A histidine on one of the target's helices is the landmark of this site, with valines and charged side chains along the same helix and a strand and loops nearby. The target is translation initiation factor IF-3 from an unclassified Armatimonadota bacterium, possibly just one domain of it.

Target sequence: MRLCKTRDRRRRSIEREARINDRIRVREVRLIGANGEQLGVVPTREALARAQEAALDLVEIAPTAAPPVCKIMDYGRFKFEQSKKDRDAQRKSRAGDLKGMRMSPKIGEHDFQVKARRVKEFLQEGNKVRVAMWFRGREMAHPKVGEVLLVRLAHLVADVGTVEGTPKLEGRNMIMILAPRKGHGP

Starting design, a 66-residue minibinder: GLEEELEELQEIYDEAYEVYMEAKNEFERQGPMDPNERKILRMWERLLAGLEEEIDEAMIEIERAQ

Backbone model:
Amino acid sequence: MRLCKTRDRRRRSIEREARINDRIRVREVRLIGANGEQLGVVPTREALARAQEAALDLVEIAPTAAPPVCKIMDYGRFKFEQSKKDRDAQRKSRAGDLKGMRMSPKIGEHDFQVKARRVKEFLQEGNKVRVAMWFRGREMAHPKVGEVLLVRLAHLVADVGTVEGTPKLEGRNMIMILAPRKGHGP
Amino acid sequence: GLEEELEELQEIYDEAYEVYMEAKNEFERQGPMDPNERKILRMWERLLAGLEEEIDEAMIEIERAQ
């Protein structure tokens, strides 16, 4: 019973777009004040009134709790800062990373060139690239078909990348590691 | 079959050899090769040698099977 799409399903739609103010329909909430003070379980109408008096929003931060947990805050500012934090974390995690690229021994020329350009972009950004040639069934009888493509890729990106790990067959995959060329990149 | 396998290997070899020669000529034309370019050519050379061995083995197998 594995679900390929179970990753972050709890956080997908509902948690990214929190219910605020009039969208909170439960009778009672556990209220957290703007300064983080625990105000206990209060009627939702009272929580809304307090948020309005402070010229802030009532934001449902834990909808699955019983009762749901709500906090008084400036939701617009929160979303803006969270978006900036996510972009910054994404940018940092990309720099100096090991990027993945997968291809098939039966890849067409157009798709091969598309993937080669993406590999070149990763290398220009300062990332290593793990290129995986994925073999299926009888393709394992001739792994050198995939090796030809990997060595050809290494040649195509030689101006911006170097071969750190030469092609090696690991199970059903042939793996090559490319690193950014010294003196090229950011 | 065995003859189809041999033909496939020969096609792979011919394509690989053409690309190898083009790369070799390009690298040599640009002046002294750097270590990465030499590594790439050595990877091609090992790949071609391995294909030659597979082709030779396939021809032997065809001869045995008649």

All structures and outcomes here are computed predictions, and none has been checked by experiment. Each candidate is made from the best design so far, called the reference, and compared with it. Replacements are always in the binder, and residues numbered above 100 belong to the target.

## Candidate 1

Problem: Binder Glu26 hydrogen-bonds to target His155, while Ile40 rests against Ala154 and His155. True or false: Glu26Leu/Ile40Lys changes predicted binding very little.

Solution: False; it deteriorates sharply, and the model cannot place the binder reliably. Leucine cannot keep the hydrogen bond, and lysine brings charge to a nonpolar contact, so either could be responsible.

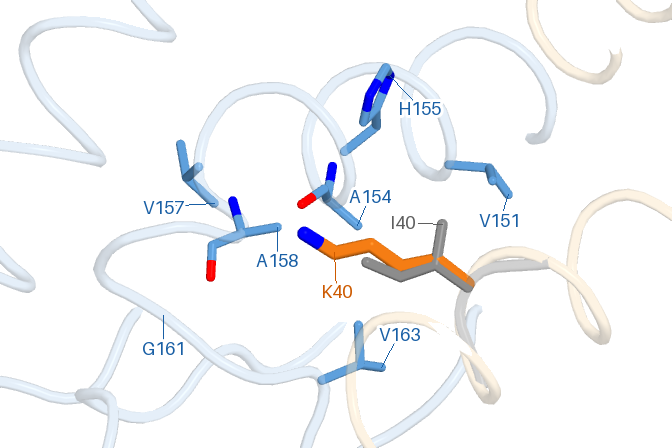
Ile40Lys, laid onto the reference pose near Ala154 and His155, with the old side chain gray, the new one orange and target residues blue. In every panel, a dashed line is a polar contact in that particular model; the text counts only contacts that most of the models share.

## Candidate 2

Problem: What's the predicted verdict on Ile40Val alone, at that same contact with Ala154 and His155?

Solution: Unfavorable: much weaker modelled binding, with no dependable pose. Valine is only one carbon shorter, which suggests that this spot needs a close fit.

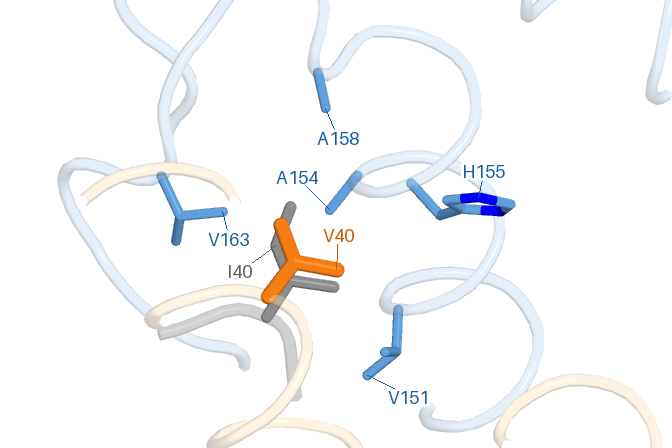
Ile40Val near target Val151, Ala154 and His155.

## Candidate 3

Problem: Glu5 touches His142, and Trp44 lies across Val148, Val151 and Arg152. What's Glu5Asp/Trp44Phe likely to do to binding?

Solution: Likely enhance it greatly, and this becomes the reference. Asp5 only grazes His142, and Phe44 keeps just Val151, while Glu8 now reaches His142 and Phe27 reaches Ala158. The smaller ring may let the helices settle better, but neither replacement is tested alone.

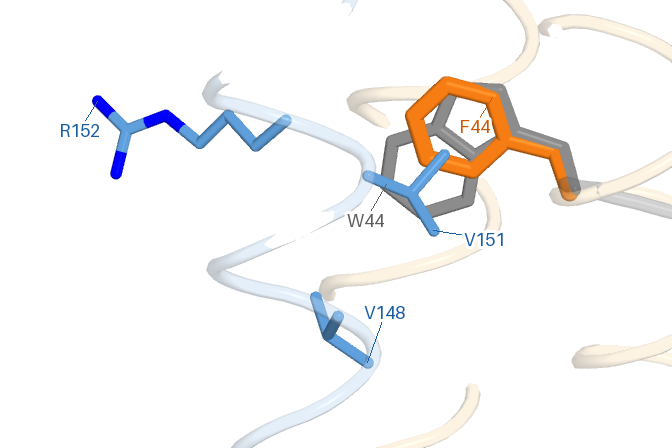
Trp44Phe beside target Val148, Val151 and Arg152.

## Candidate 4

Problem: Leu47 nestles against Lys144, Glu147 and Val148. Is predicted binding with Leu47Met tighter, looser or the same?

Solution: Far looser, and no convincing complex emerges. Methionine is also hydrophobic, but its flexible, unbranched chain may fill this space less well.

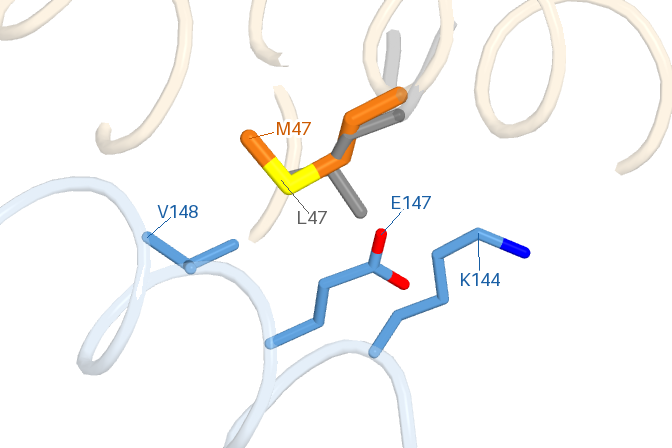
Leu47Met beside target Lys144, Glu147 and Val148.

## Candidate 5

Problem: Phe44, in the binder's second helix, covers Val151. True or false: Phe44Pro leaves predicted binding much as it is.

Solution: False; it falls steeply, and the binder's placement becomes uncertain. Proline removes the aromatic surface and probably disturbs the helix too.

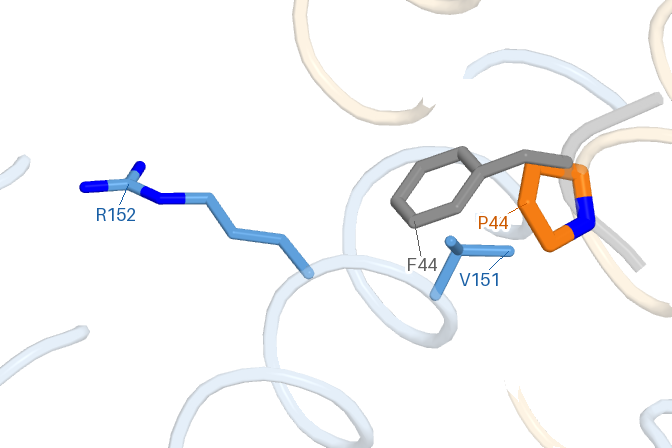
Phe44Pro near target Val151 and Arg152.

## Candidate 6

Problem: What's the predicted verdict on Phe44Asn, at the same contact with Val151?

Solution: Unfavorable: much weaker computed binding. Asn44 still touches Val151, but a small polar amide is presumably a poor cover for a hydrophobic side chain.

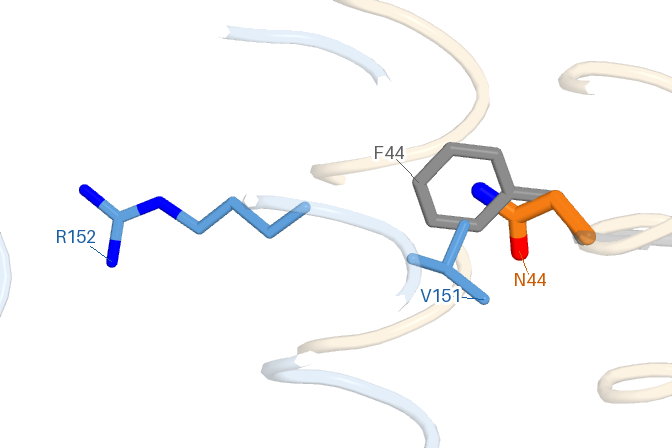
Phe44Asn near target Val151 and Arg152.

## Candidate 7

Problem: Met43 lies among Val151, Val163, Thr166 and Pro167. What's Met43Trp likely to do to binding?

Solution: Likely diminish it greatly. Trp43 keeps Val151 and Pro167, reaches Leu150 and Met176, and hydrogen-bonds to Glu147, but leaves Val163 and Thr166. Binder Asn36 also trades its backbone bond at Val163 for one at Ala158. The bulky ring may push the binder off the strand.

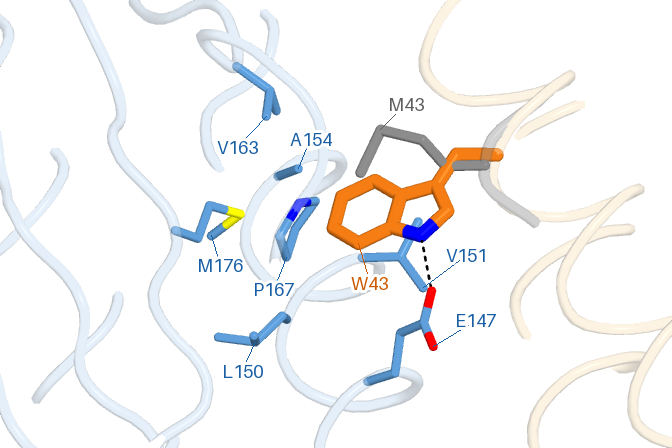
Met43Trp among target Glu147, Leu150, Val151, Val163, Pro167 and Met176.

## Candidate 8

Problem: Ile40 still meets Ala154 and His155 in the present reference. Does Ile40Val now give tighter, looser or the same predicted binding?

Solution: Far looser again. This time Val40 holds both contacts, but Asn36 lets go of the Val163 backbone and bonds to Ala158 and Thr162. A shorter side chain may shift how the helix sits.

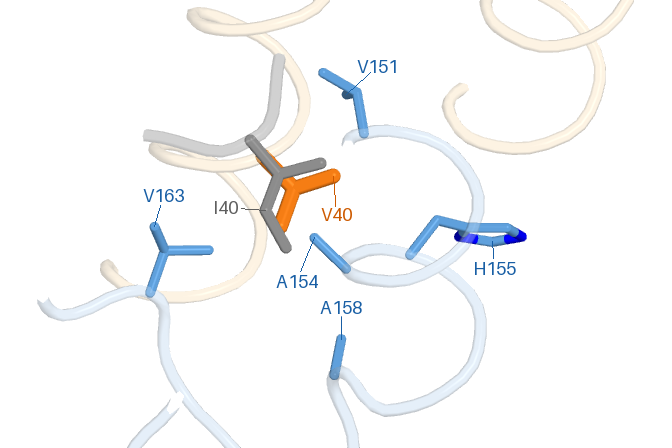
Ile40Val among target Ala154, His155, Ala158 and Val163.

## Candidate 9

Problem: Glu37, early in the second helix, only brushes Arg181. True or false: Glu37Pro changes predicted binding very little.

Solution: False; it deteriorates badly. Pro37 has no lasting target contact, Phe27 leaves His155 and Ala158, and Asn36 moves from Val163 toward Ala158, Thr162 and Arg181. Proline may reshape the start of the helix and displace these neighbours.

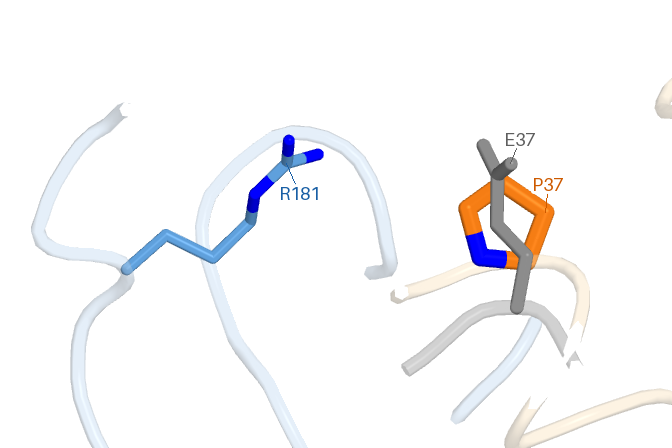
Glu37Pro near target Arg181.

## Candidate 10

Problem: Leu9, in the first helix, leans on His142. What's the predicted verdict on Leu9His?

Solution: Indifferent: no real change, so the reference stays. His9 makes only glancing contact with His142, and Glu54 settles against Lys144. This edge of the interface seems tolerant.

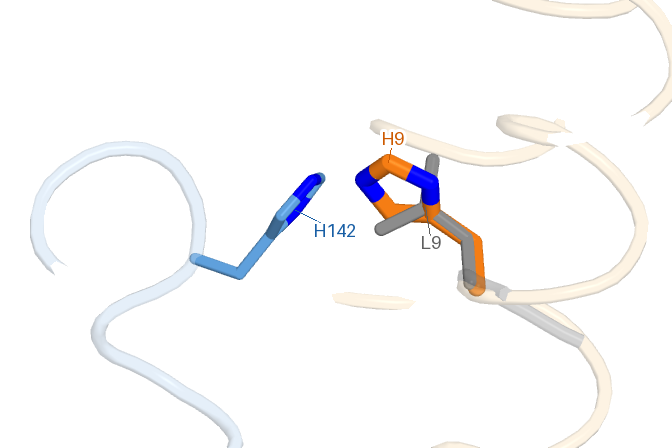
Leu9His near target His142.

## Candidate 11

Problem: Glu8 touches His142, and Phe27 sits against His155 and Ala158. What's Glu8Asp/Phe27His likely to do to binding?

Solution: Likely diminish it. Asp8 forms salt bridges with Lys106 and Arg138, but His27 has no stable partner, Ala23 and Glu26 lose His155, and Asn36 loses Val163. Uncovering His155 may outweigh the new charge pairs, though the two effects cannot be separated.

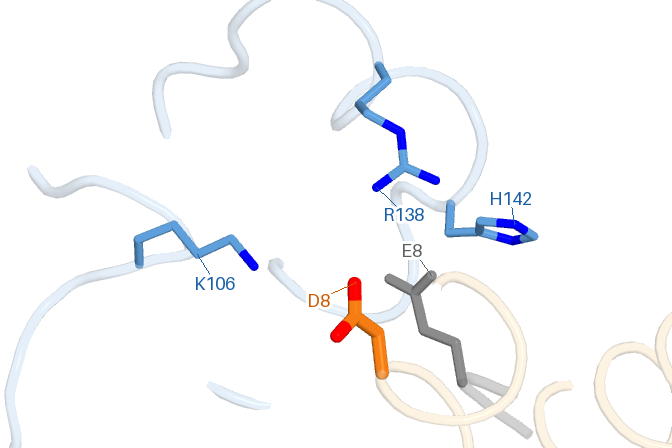
Glu8Asp with target Lys106, Arg138 and His142.

## Candidate 12

Problem: Val19 contacts Arg152, and Ile40 contacts Ala154 and His155. Give a predicted verdict on Val19Glu/Ile40Phe: tighter, looser or the same binding?

Solution: Much looser, with no trustworthy pose. Glutamate could in principle pair with Arg152, while phenylalanine may crowd position 40. The blame cannot be assigned to one alone.

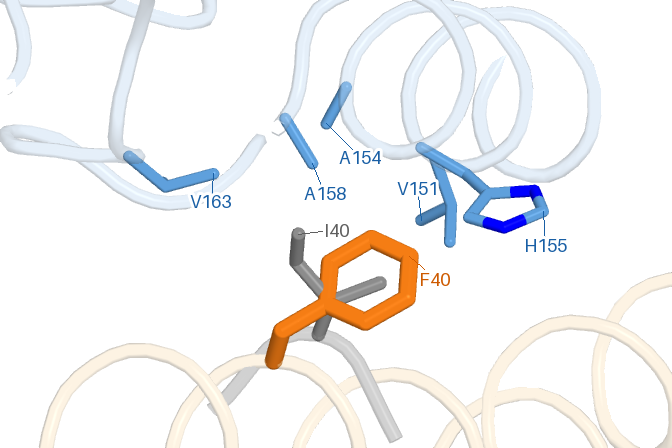
Ile40Phe near target Val151, Ala154, His155 and Val163.

## Candidate 13

Problem: Asp34 forms a salt bridge with Arg181, and Leu47 meets Lys144, Glu147 and Val148. True or false: Asp34Glu/Leu47Trp hardly alters predicted binding.

Solution: False; it drops heavily, and the model finds no settled arrangement. Glutamate keeps the charge, so the bulk of tryptophan is the likelier cause, though this is not isolated.

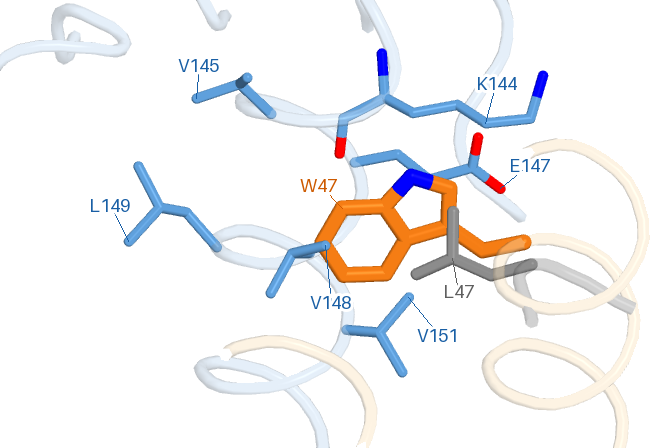
Leu47Trp, laid onto the reference pose beside target Lys144, Glu147 and Val148.

## Candidate 14

Problem: Gly50 scarcely reaches Lys144. What's the predicted verdict on Gly50Tyr?

Solution: Unfavorable: far weaker modelled binding, with the pose left in doubt. There may be no room for a large ring where the helix passes Lys144.

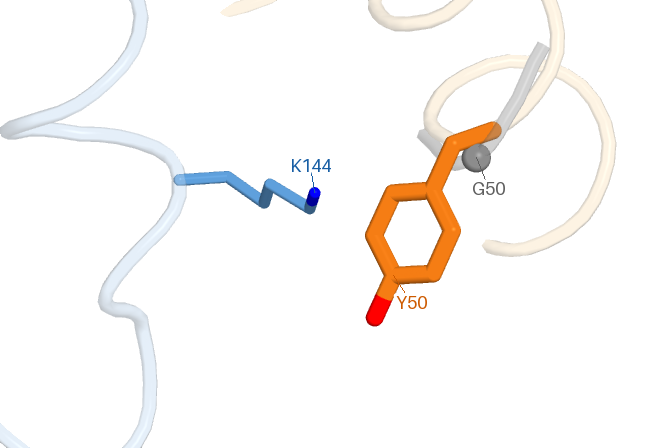
Gly50Tyr near target Lys144.

## Candidate 15

Problem: Ile12 rests on Val145. What's Ile12Thr likely to do to binding?

Solution: Likely enhance it, and this becomes the reference. Thr12 touches both Val145 and Val148, Glu8 moves from His142 to Val145, and Glu15 gains a salt bridge with Arg152, although Phe27 leaves Ala158. The smaller branched side chain may let the first helix sit closer.

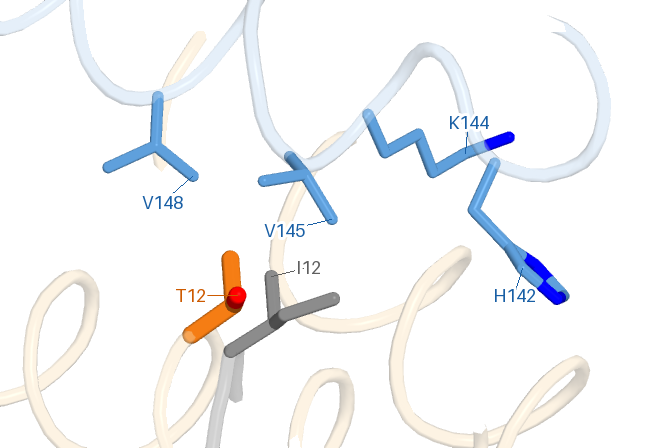
Ile12Thr near target His142, Val145 and Val148.

## Candidate 16

Problem: Val19 lies against Arg152. Is predicted binding with Val19Phe tighter, looser or the same?

Solution: Tighter, and the replacement is carried forward. Phe19 spans Val148 and Arg152, Glu26 presses against His155, and Phe27 regains Ala158. Thr12 gives up Val148, and Glu8 and Leu9 lose their contacts. The ring probably covers surface that valine cannot reach, the same patch that Trp44 once touched.

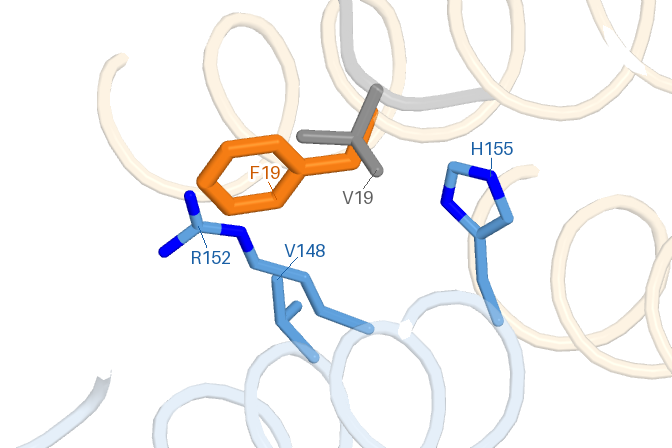
Val19Phe beside target Val148, Arg152 and His155.

## Candidate 17

Problem: Asp5 skims His142, while Asn36 touches Thr162 and hydrogen-bonds to the backbone of Gly161 and Val163. True or false: Asp5Arg/Asn36Gln changes predicted binding very little.

Solution: False; it deteriorates. Arg5 finds no steady partner, and Gln36 keeps Thr162 and Val163 but loses Gly161. The longer amide may fit the strand less well, although Arg5 could also contribute.

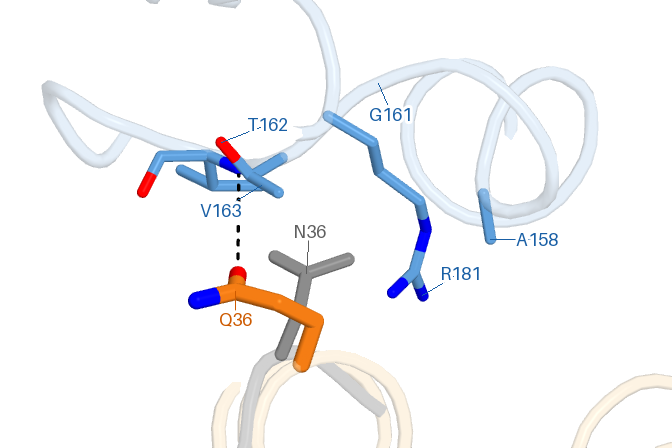
Asn36Gln beside target Gly161, Thr162 and Val163.

## Candidate 18

Problem: Ile40 remains against Ala154 and His155. What's the predicted verdict on Ile40Thr?

Solution: Unfavorable: much weaker computed binding. Thr40 keeps only His155, and both Asn36 and Lys39 lose contacts with Val163. Shorter and more polar, threonine probably cannot seat this end of the helix as isoleucine does.

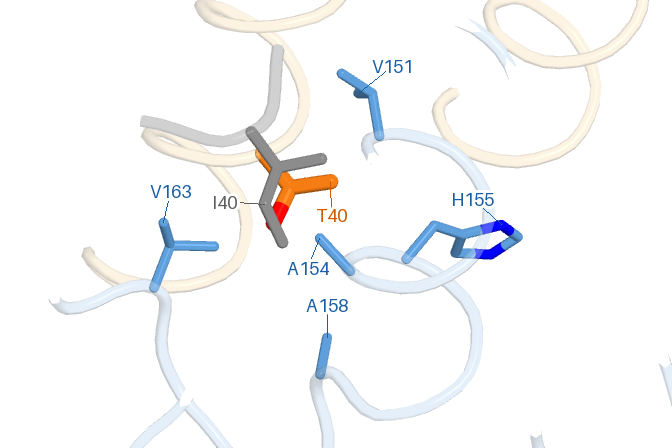
Ile40Thr near target Ala154, His155 and Val163.

## What the predictions favor

The best design overall is candidate 16, which carries Glu5Asp/Ile12Thr/Val19Phe/Trp44Phe. It has a confidently modelled interface and is predicted to bind far better than the starting design.

Final sequence: GLEEDLEELQETYDEAYEFYMEAKNEFERQGPMDPNERKILRMFERLLAGLEEEIDEAMIEIERAQ

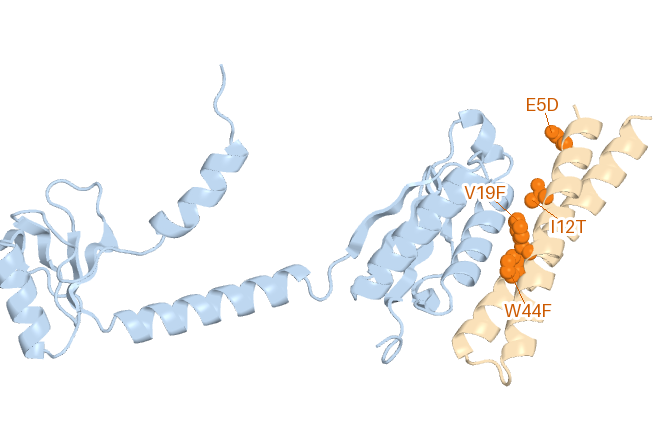
The whole final complex, with the target pale blue, the binder pale orange and side chains that differ from the start as orange spheres.

The predictions favor closely fitted hydrophobic side chains along the binder's second helix: Ile40 against Ala154 and His155, Met43 among Val151, Val163 and Pro167, an aromatic residue at 44 over Val151, and Leu47 beside Lys144, Glu147 and Val148. On the first helix, they favor a small threonine at 12 against Val145 and phenylalanine at 19 across Val148 and Arg152, while position 9 appears more forgiving.

Polar contacts frame this core. Asn36 and Lys39 bond to the strand backbone, Asp34 pairs with Arg181, Glu54 pairs with Lys144, and Glu26 bonds to His155 beside Phe27. These are worth keeping, though none is tested alone.

The predictions argue against shortening Ile40, swapping Leu47 even for methionine, adding large rings at 43 or 50, and placing asparagine at 44 or proline at 37 or 44. New contacts are no sure gain, particularly when they come with losing the hold on His155 or the Val163 backbone.